The starting design was a nanobody of 115 residues, modelled against a DUF2188 domain-containing protein from Acetobacteraceae. It sat with CDR2 along a target strand, CDR1 against the neighbouring helix, and CDR3 reaching toward that helix's far end.

Target sequence: MHTSRPIEVQGRFLGVAVTQPAANRGSSWRFIATDPAVEDLDGFTFPSPEEARRIAGLVMQHGREPAGGAARPTVAP

Starting nanobody: QLQLVESGGGLVQAGGSMRLSCAASRNVYMHLVGWHRQAPGKQRELVAKIIGIGTGYADSVKGRFTISRDNTKNTVYLQMNSLKVEDTAVYYCAAGDYPSRRYYWGQGTQVTVSS

In silico complex, binder last:
Amino acid sequence: MHTSRPIEVQGRFLGVAVTQPAANRGSSWRFIATDPAVEDLDGFTFPSPEEARRIAGLVMQHGREPAGGAARPTVAP
Amino acid sequence: QLQLVESGGGLVQAGGSMRLSCAASRNVYMHLVGWHRQAPGKQRELVAKIIGIGTGYADSVKGRFTISRDNTKNTVYLQMNSLKVEDTAVYYCAAGDYPSRRYYWGQGTQVTVSS
Repeated sequence: MHTSRPIEVQGRFLGVAVTQPAANRGSSWRFIATDPAVEDLDGFTFPSPEEARRIAGLVMQHGREPAGGAARPTVAP
Repeated sequence: QLQLVESGGGLVQAGGSMRLSCAASRNVYMHLVGWHRQAPGKQRELVAKIIGIGTGYADSVKGRFTISRDNTKNTVYLQMNSLKVEDTAVYYCAAGDYPSRRYYWGQGTQVTVSS
């Protein structure tokens, strides 16, 4: 059984939460990011669409540099 | 500055269990925190990740490993059950910071699974 929920925060569409087959832990929702502000959240699993929305909203508020600005560097070991 | 310290590694027999801890120097609830591992001769691979209460796992550990957190201690855990010899590796904690997108790495903790 697959269900999807749009994830929108403050009028901005950030992605979709999709049910996954529950392994042994009840409902499981995979987040599919469609907006660059939350691209690092792509593929995370949340216990509910409401938690996906809450986390995506917080990341949106903290993570996005203005369009046309400096490149976003990736730093890894 | 964000500092991460792993602990809890050691020697364990196959089929056993072990819990790793990643203690952070400040709150990491909104960081992309992940456990990575590197076995001898192999590339480092992501094992599990957490942000808020959202999680993700590599296919090789699904159903055996669980990532969790205790925000009152700024600590992220990796519970490893049904351990296999191929889980032998150095396990590293890493956290990605917003908005800088910088990643911070711990020093690693050795996990050795004997048959």

All structures and effects on binding described here were computed rather than measured, and may be mistaken. Residues are numbered sequentially along each chain, not by an antibody scheme.

The binder's Leu32, Lys49 and Ile51 gathered around target Phe44, with Ile51 also reaching target Leu41 and Ile55. Binder Thr55 paired its backbone with that of target Thr45, and binder Ile53 rested on target Pro47 and Glu51. In CDR1, Tyr29 hydrogen-bonded to target Arg54, and Met30 lay against target Ile55 and Leu58. In CDR3, Tyr98 and Arg101 engaged target Asp40 through a hydrogen bond and a salt bridge respectively, while framework Trp105 leaned on target Pro77. This design was the first template, meaning the best design so far, from which each trial was made and against which it was judged.

The first trial made Gly52→Thr in CDR2, and the predicted effect was negative. The glycine had just grazed target Ile55, and with threonine the complex could not be modelled reliably. A branched side chain may have been hard to accommodate so near the helix.

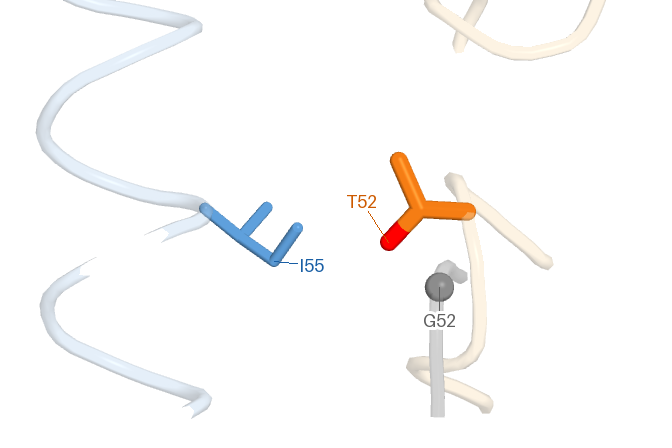
Gly52→Thr beside target Ile55, with the old residue in gray, the new one in orange and the target's residues in blue. Dashes in these pictures mark polar contacts in a single prediction; some don't hold up in repeat predictions, and the text doesn't count them.

The second trial combined Gly54→Val, Thr55→Leu and Arg101→Leu, and was strongly disfavored by the calculation. No dependable pose emerged. The mutations added bulk where CDR2 ran beside the target strand and removed the charge that had paired with target Asp40, but their separate costs could not be told.

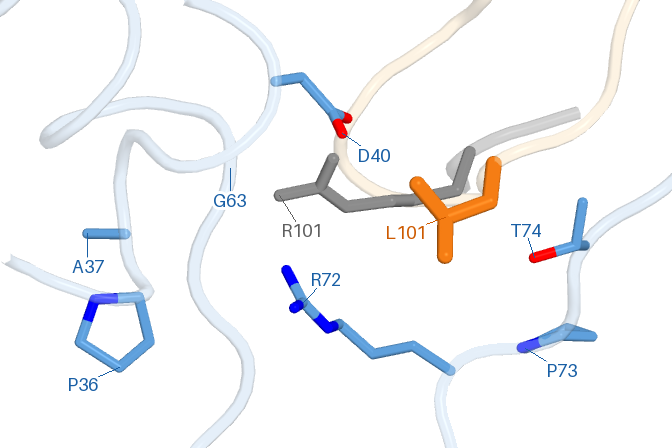
Arg101→Leu, with nearby target residues including Asp40, Gly63 and Pro73.

Gly54→Leu, tried alone, also had a large negative predicted effect. The glycine had skimmed target Phe44, Thr45 and Phe46, and the variant could not be placed with confidence. Its light contacts probably reflected a close backbone approach that left no room for a side chain.

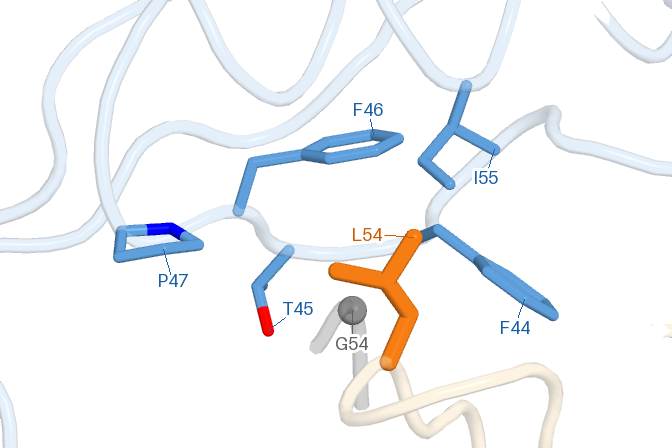
Gly54→Leu beside target Phe44, Thr45 and Phe46.

The calculation strongly favored Ile53→Gly, the fourth trial. Isoleucine had lain against target Pro47 and Glu51, whereas glycine hydrogen-bonded to Glu51 through its backbone. The binder shifted, its Tyr29 gaining a hydrogen bond to the same glutamate and its Ile51 leaving target Leu41. Removing the side chain plausibly let the loop settle where its main chain could meet the helix. This variant became the template.

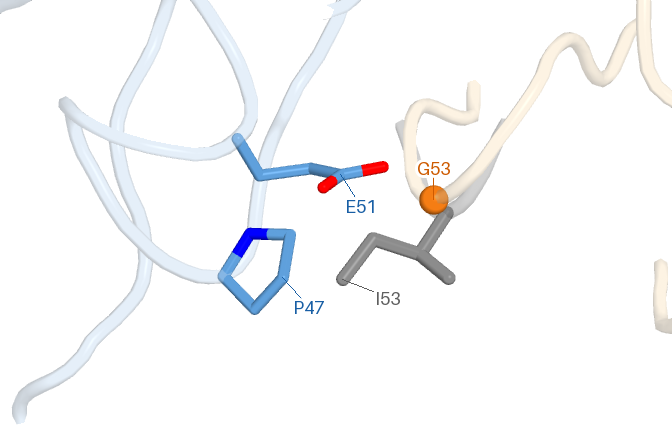
Ile53→Gly beside target Pro47 and Glu51.

For Gly53→Ile, Gly54→Ala and Arg101→Leu together, the predicted effect was strongly negative. There was no reliable pose to inspect. Binder Arg101 by now only brushed target Gly63, so suspicion fell more naturally on CDR2, where the trial reversed the previous gain and added a methyl group beside the target strand.

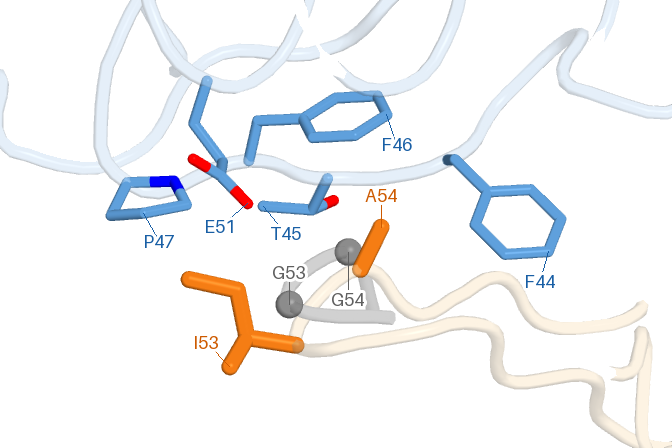
Gly53→Ile and Gly54→Ala, with target Phe44 through Pro47 and Glu51.

The sixth trial, Gly96→Tyr in CDR3, had a large positive predicted effect. Glycine had made no lasting contact, but the tyrosine lay against target Arg64 in an adjusted pose. Here there seemed to be open space, which a broad aromatic ring could span to reach the target's loop. Tyr96 was carried forward with Gly53.

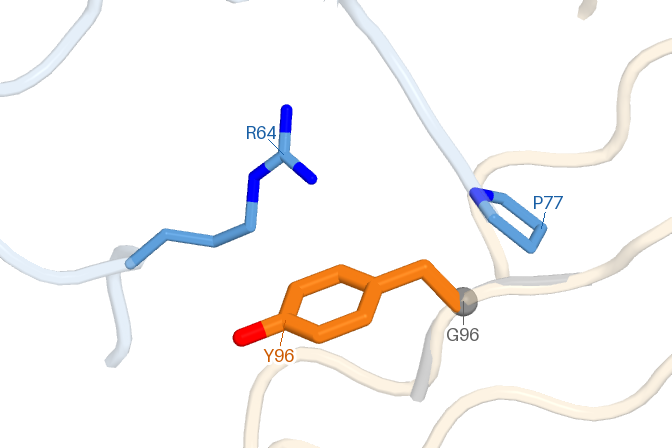
Gly96→Tyr, with target Arg64 and Pro77.

Tyr29→Phe, Met30→Asp and Gly56→Asn came next, and the set was favored by the calculation. Binder Phe29 gave up the tyrosine's hydrogen bonds to target Glu51 and Arg54. Binder Asp30 formed a salt bridge with that arginine and stayed against target Leu58, though the methionine's packing with target Ile55 was gone. In CDR2, Asn56 turned a glancing contact with target Phe44 into firm packing and hydrogen-bonded to the backbone of target Asp42 and Gly43. Binder Pro99 also settled on target Leu58. The new contacts presumably outweighed those lost, although no single mutation could be credited. All three entered the template.

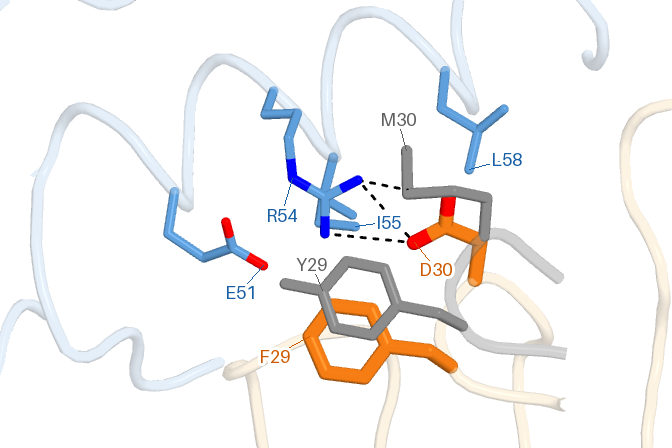
Met30→Asp and Tyr29→Phe, with target Glu51, Arg54, Ile55 and Leu58.

The eighth trial joined Gly52→Phe, Thr55→Asn and Tyr96→Leu, with a strongly negative predicted effect. Binder Phe52 found packing on target Ile55 and Leu58, but the pose moved. Binder Asp30 lost target Arg54 and Leu58, and binder Gly53 lost its bond to target Glu51. Asn55 preserved the binder's backbone pairing, while its Leu96 only grazed target Asp40, where the tyrosine had by then rested on target Pro73. The new ring may have wedged the binder off the helix, though losing the tyrosine could also have mattered.

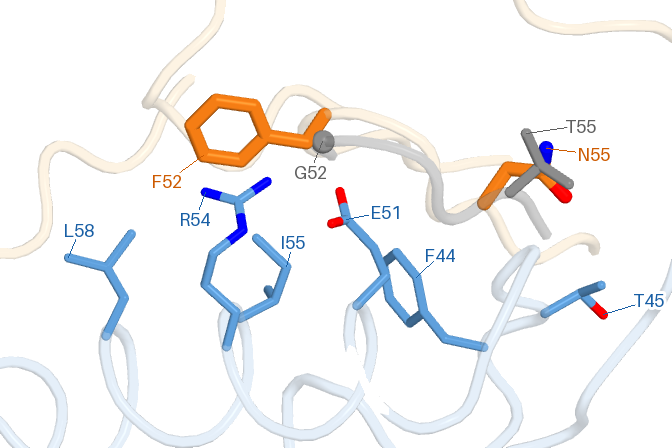
Gly52→Phe and Thr55→Asn, with target residues including Thr45, Arg54, Ile55 and Leu58.

Gly52→Leu, Gly54→Thr and Asn56→Arg were together heavily disfavored by the calculation. No trustworthy pose resulted. The trial filled two glycine positions that had each resisted substitution, and replaced the short amide bonded to the backbone of target Asp42 and Gly43 with a long cation. Any of these might have disrupted the fit.

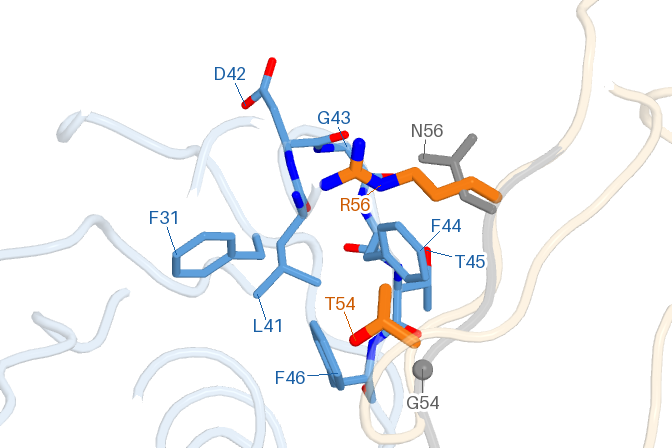
Asn56→Arg and Gly54→Thr, with target residues including Asp42 through Phe46.

In the tenth trial, Arg101→Tyr left the prediction essentially unchanged. The tyrosine kept the arginine's hydrogen bond to the backbone of target His62, added another to that of target Glu65, and lay against target Glu65 and Pro66. As the pose shifted, however, binder Pro99 left target Leu58. Gain and loss may have cancelled, and the template kept its arginine.

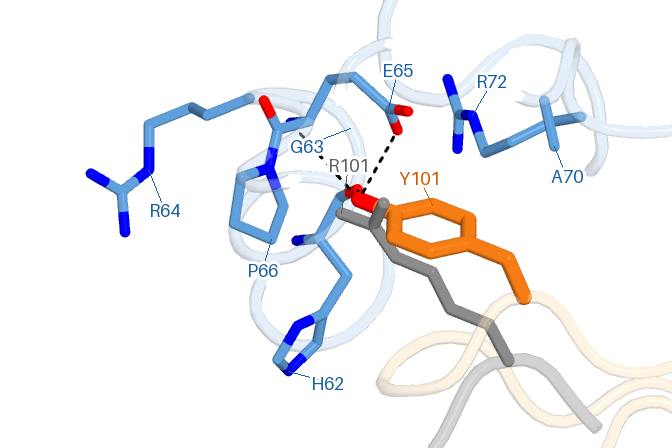
Arg101→Tyr, with target residues including His62, Glu65 and Pro66.

Arg101→Gly was likewise neither favored nor disfavored. The bond to target His62 disappeared and no steady contact replaced it, which suggested that this side chain contributed little in the current template.

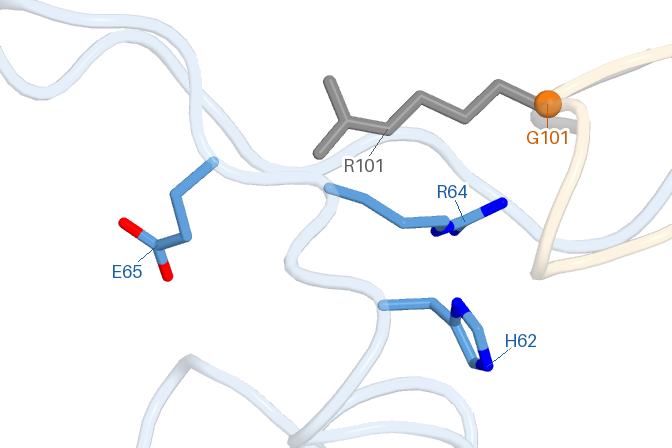
Arg101→Gly, with target His62, Arg64 and Glu65.

The predicted effect of Gly54→Asp, the twelfth trial, was strongly negative. The close approach to target Phe44, Thr45 and Phe46 gave way to a complex that could not be reliably modelled. Since an acid fared as poorly as leucine had, the likely requirement was glycine's small size or backbone freedom.

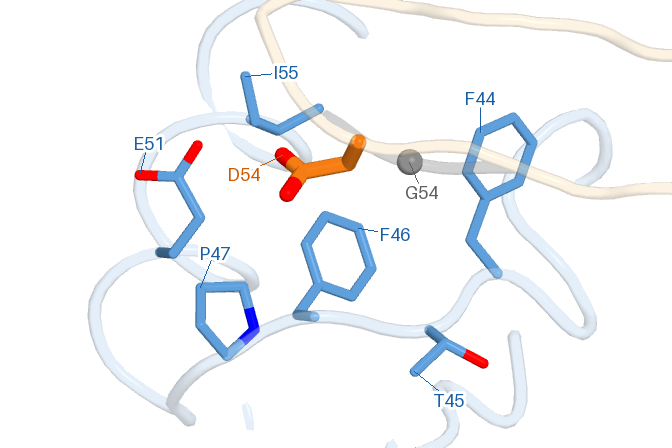
Gly54→Asp, with target Phe44 through Pro47, Glu51 and Ile55.

Arg101→Gln had a roughly neutral predicted effect. Glutamine hydrogen-bonded to the backbone of target His62 just as arginine had, so the positive charge appeared dispensable. The template was retained.

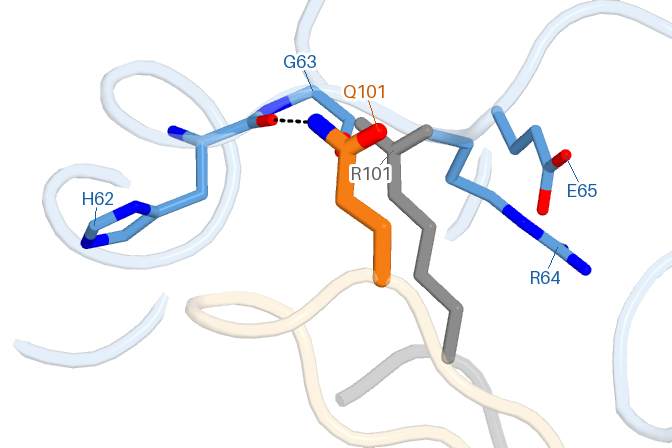
Arg101→Gln, with target His62 through Glu65.

The calculation strongly disfavored Gly52→His in the fourteenth trial. Where glycine had scarcely touched the helix, histidine hydrogen-bonded to target Arg54 and pressed against it and target Ile55. Yet the binder moved, breaking the links from its Asp30 to target Arg54, its Asn56 to target Gly43, and its Pro99 to target Leu58. A side chain here seemed to win local contacts by displacing the wider interface, a crowding consistent with the threonine, phenylalanine and leucine variants.

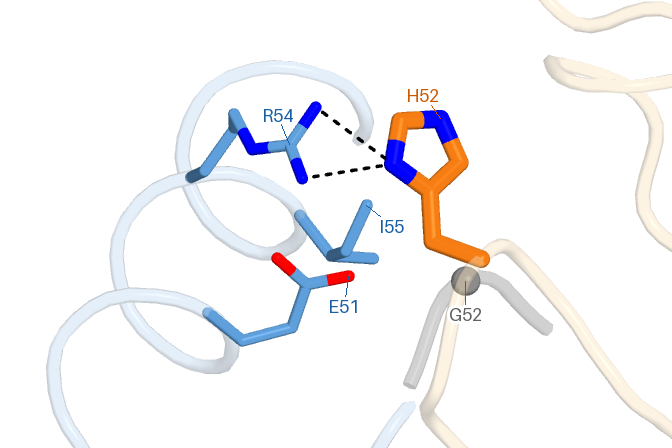
Gly52→His beside target Glu51, Arg54 and Ile55.

Lys49→Asn, Ala94→Val and Tyr98→His together produced a large negative predicted effect. Binder Asn49 still met target Phe44, and binder position 94 remained without steady contact. His98 in CDR3 stayed on target Val59 but lacked the tyrosine's hydrogen bond to target Asp40, perhaps because it was too short. The pose also shifted, separating binder Asn56 from target Gly43 and binder Pro99 from target Leu58. The penalty could not be assigned to one mutation.

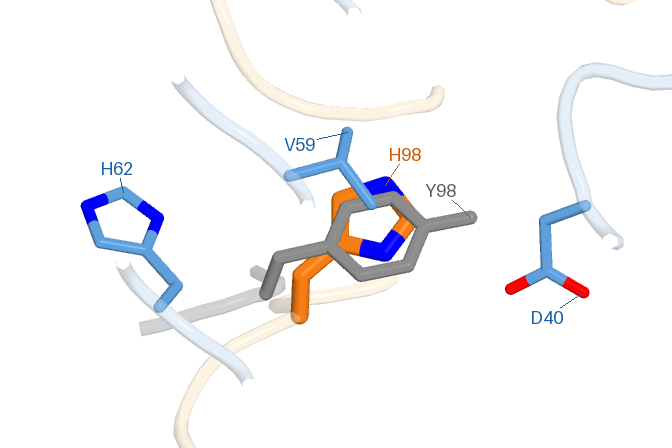
Tyr98→His, with target Asp40, Val59 and His62.

The sixteenth trial, Phe29→Glu in CDR1, made no appreciable difference to the prediction. A ring that had only brushed target Glu51 and Arg54 became a carboxylate salt-bridged to the arginine. The bridge may have added little because binder Asp30 already paired with that residue, and target Glu51 placed a like charge nearby. Phe29 stayed in the template.

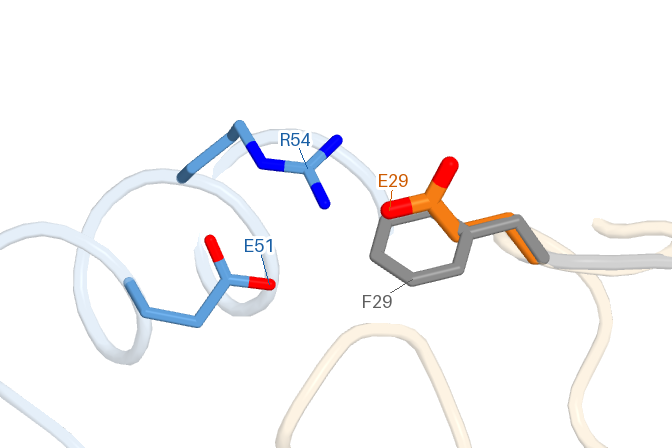
Phe29→Glu beside target Glu51 and Arg54.

Ile51→Phe, Thr55→Met and Tyr96→Val, made together, were strongly disfavored by the calculation. Binder Phe51 kept the isoleucine's contacts with target Phe44 and Ile55 and extended to target Leu41 and Val59. Binder Met55 maintained the backbone pairing, and binder Val96 lay on target Pro77 instead of Pro73. Meanwhile the binder's Asn56, Pro99 and Arg101 lost their respective holds on target Gly43, Leu58 and His62. Extra bulk at the centre, the shorter CDR3 side chain, or both may have been responsible.

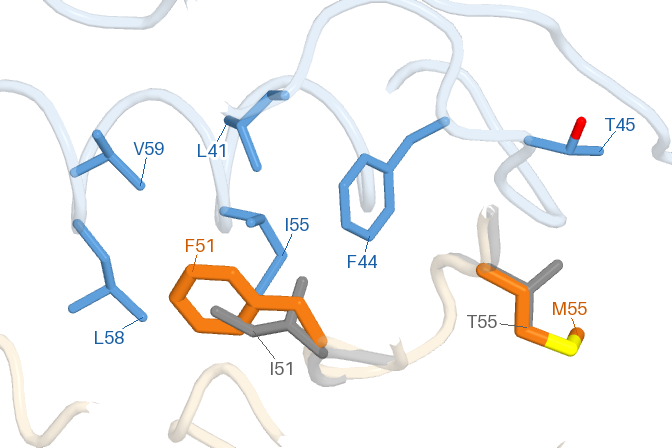
Ile51→Phe and Thr55→Met, with target residues including Leu41, Phe44, Thr45, Ile55 and Val59.

With Leu32→Gly in CDR1, the predicted effect was negative. Leucine had touched both target Phe44 and Val75, and glycine held neither. In the altered pose, binder Lys49 formed a salt bridge with target Glu65, and binder Tyr96 met target Glu65 and Pro66. However, the binder's Asp30 left target Leu58, and its Asn56 and Tyr98 lost hydrogen bonds to target Gly43 and Asp40. The leucine probably acted as a hydrophobic support that kept those contacts aligned.

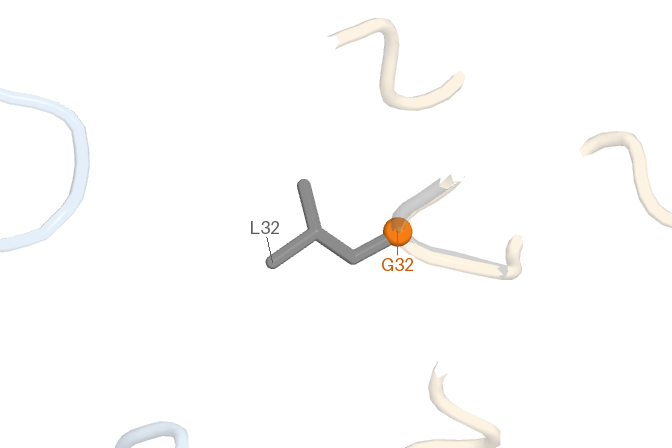
Leu32→Gly, with no target residue near enough to be drawn.

The best design overall was the template established in the seventh trial, carrying Tyr29→Phe, Met30→Asp, Ile53→Gly, Gly56→Asn and Gly96→Tyr. The calculation strongly favored it over the starting design, and its interface was modelled with confidence.

Its sequence: QLQLVESGGGLVQAGGSMRLSCAASRNVFDHLVGWHRQAPGKQRELVAKIIGGGTNYADSVKGRFTISRDNTKNTVYLQMNSLKVEDTAVYYCAAYDYPSRRYYWGQGTQVTVSS

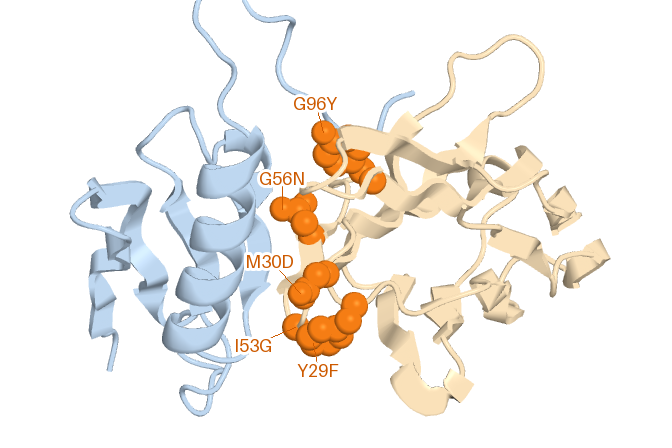
The whole final complex, with the target in pale blue, the binder in pale orange and the side chains that differ from the start as orange spheres.

Against this target, the predictions favored above all a CDR2 that could lie close to the strand and helix, with glycine at binder positions 52, 53 and 54. Backbone hydrogen bonds joined binder Gly53 to target Glu51 and binder Thr55 to target Thr45. Around target Phe44, the preferred binder offered aliphatic Leu32 and Ile51, Lys49, and an Asn56 amide that reached the target backbone. Along the helix it presented an acidic Asp30 to target Arg54 and Pro99 to target Leu58 and His62, while its Tyr98 linked target Asp40 and Val59. The aromatic rings of binder Tyr96 and Trp105 covered the target's proline-containing tail.

Binder positions 29 and 101 tolerated each single substitution tried. The predictions argued against adding side chains to the glycine run or stripping away the binder's Leu32 and, less certainly because the mutations came in groups, against shrinking its Tyr96 or Tyr98 or enlarging its Ile51. Extra contacts at one position were no sign of better predicted binding when they came at the expense of the surrounding fit.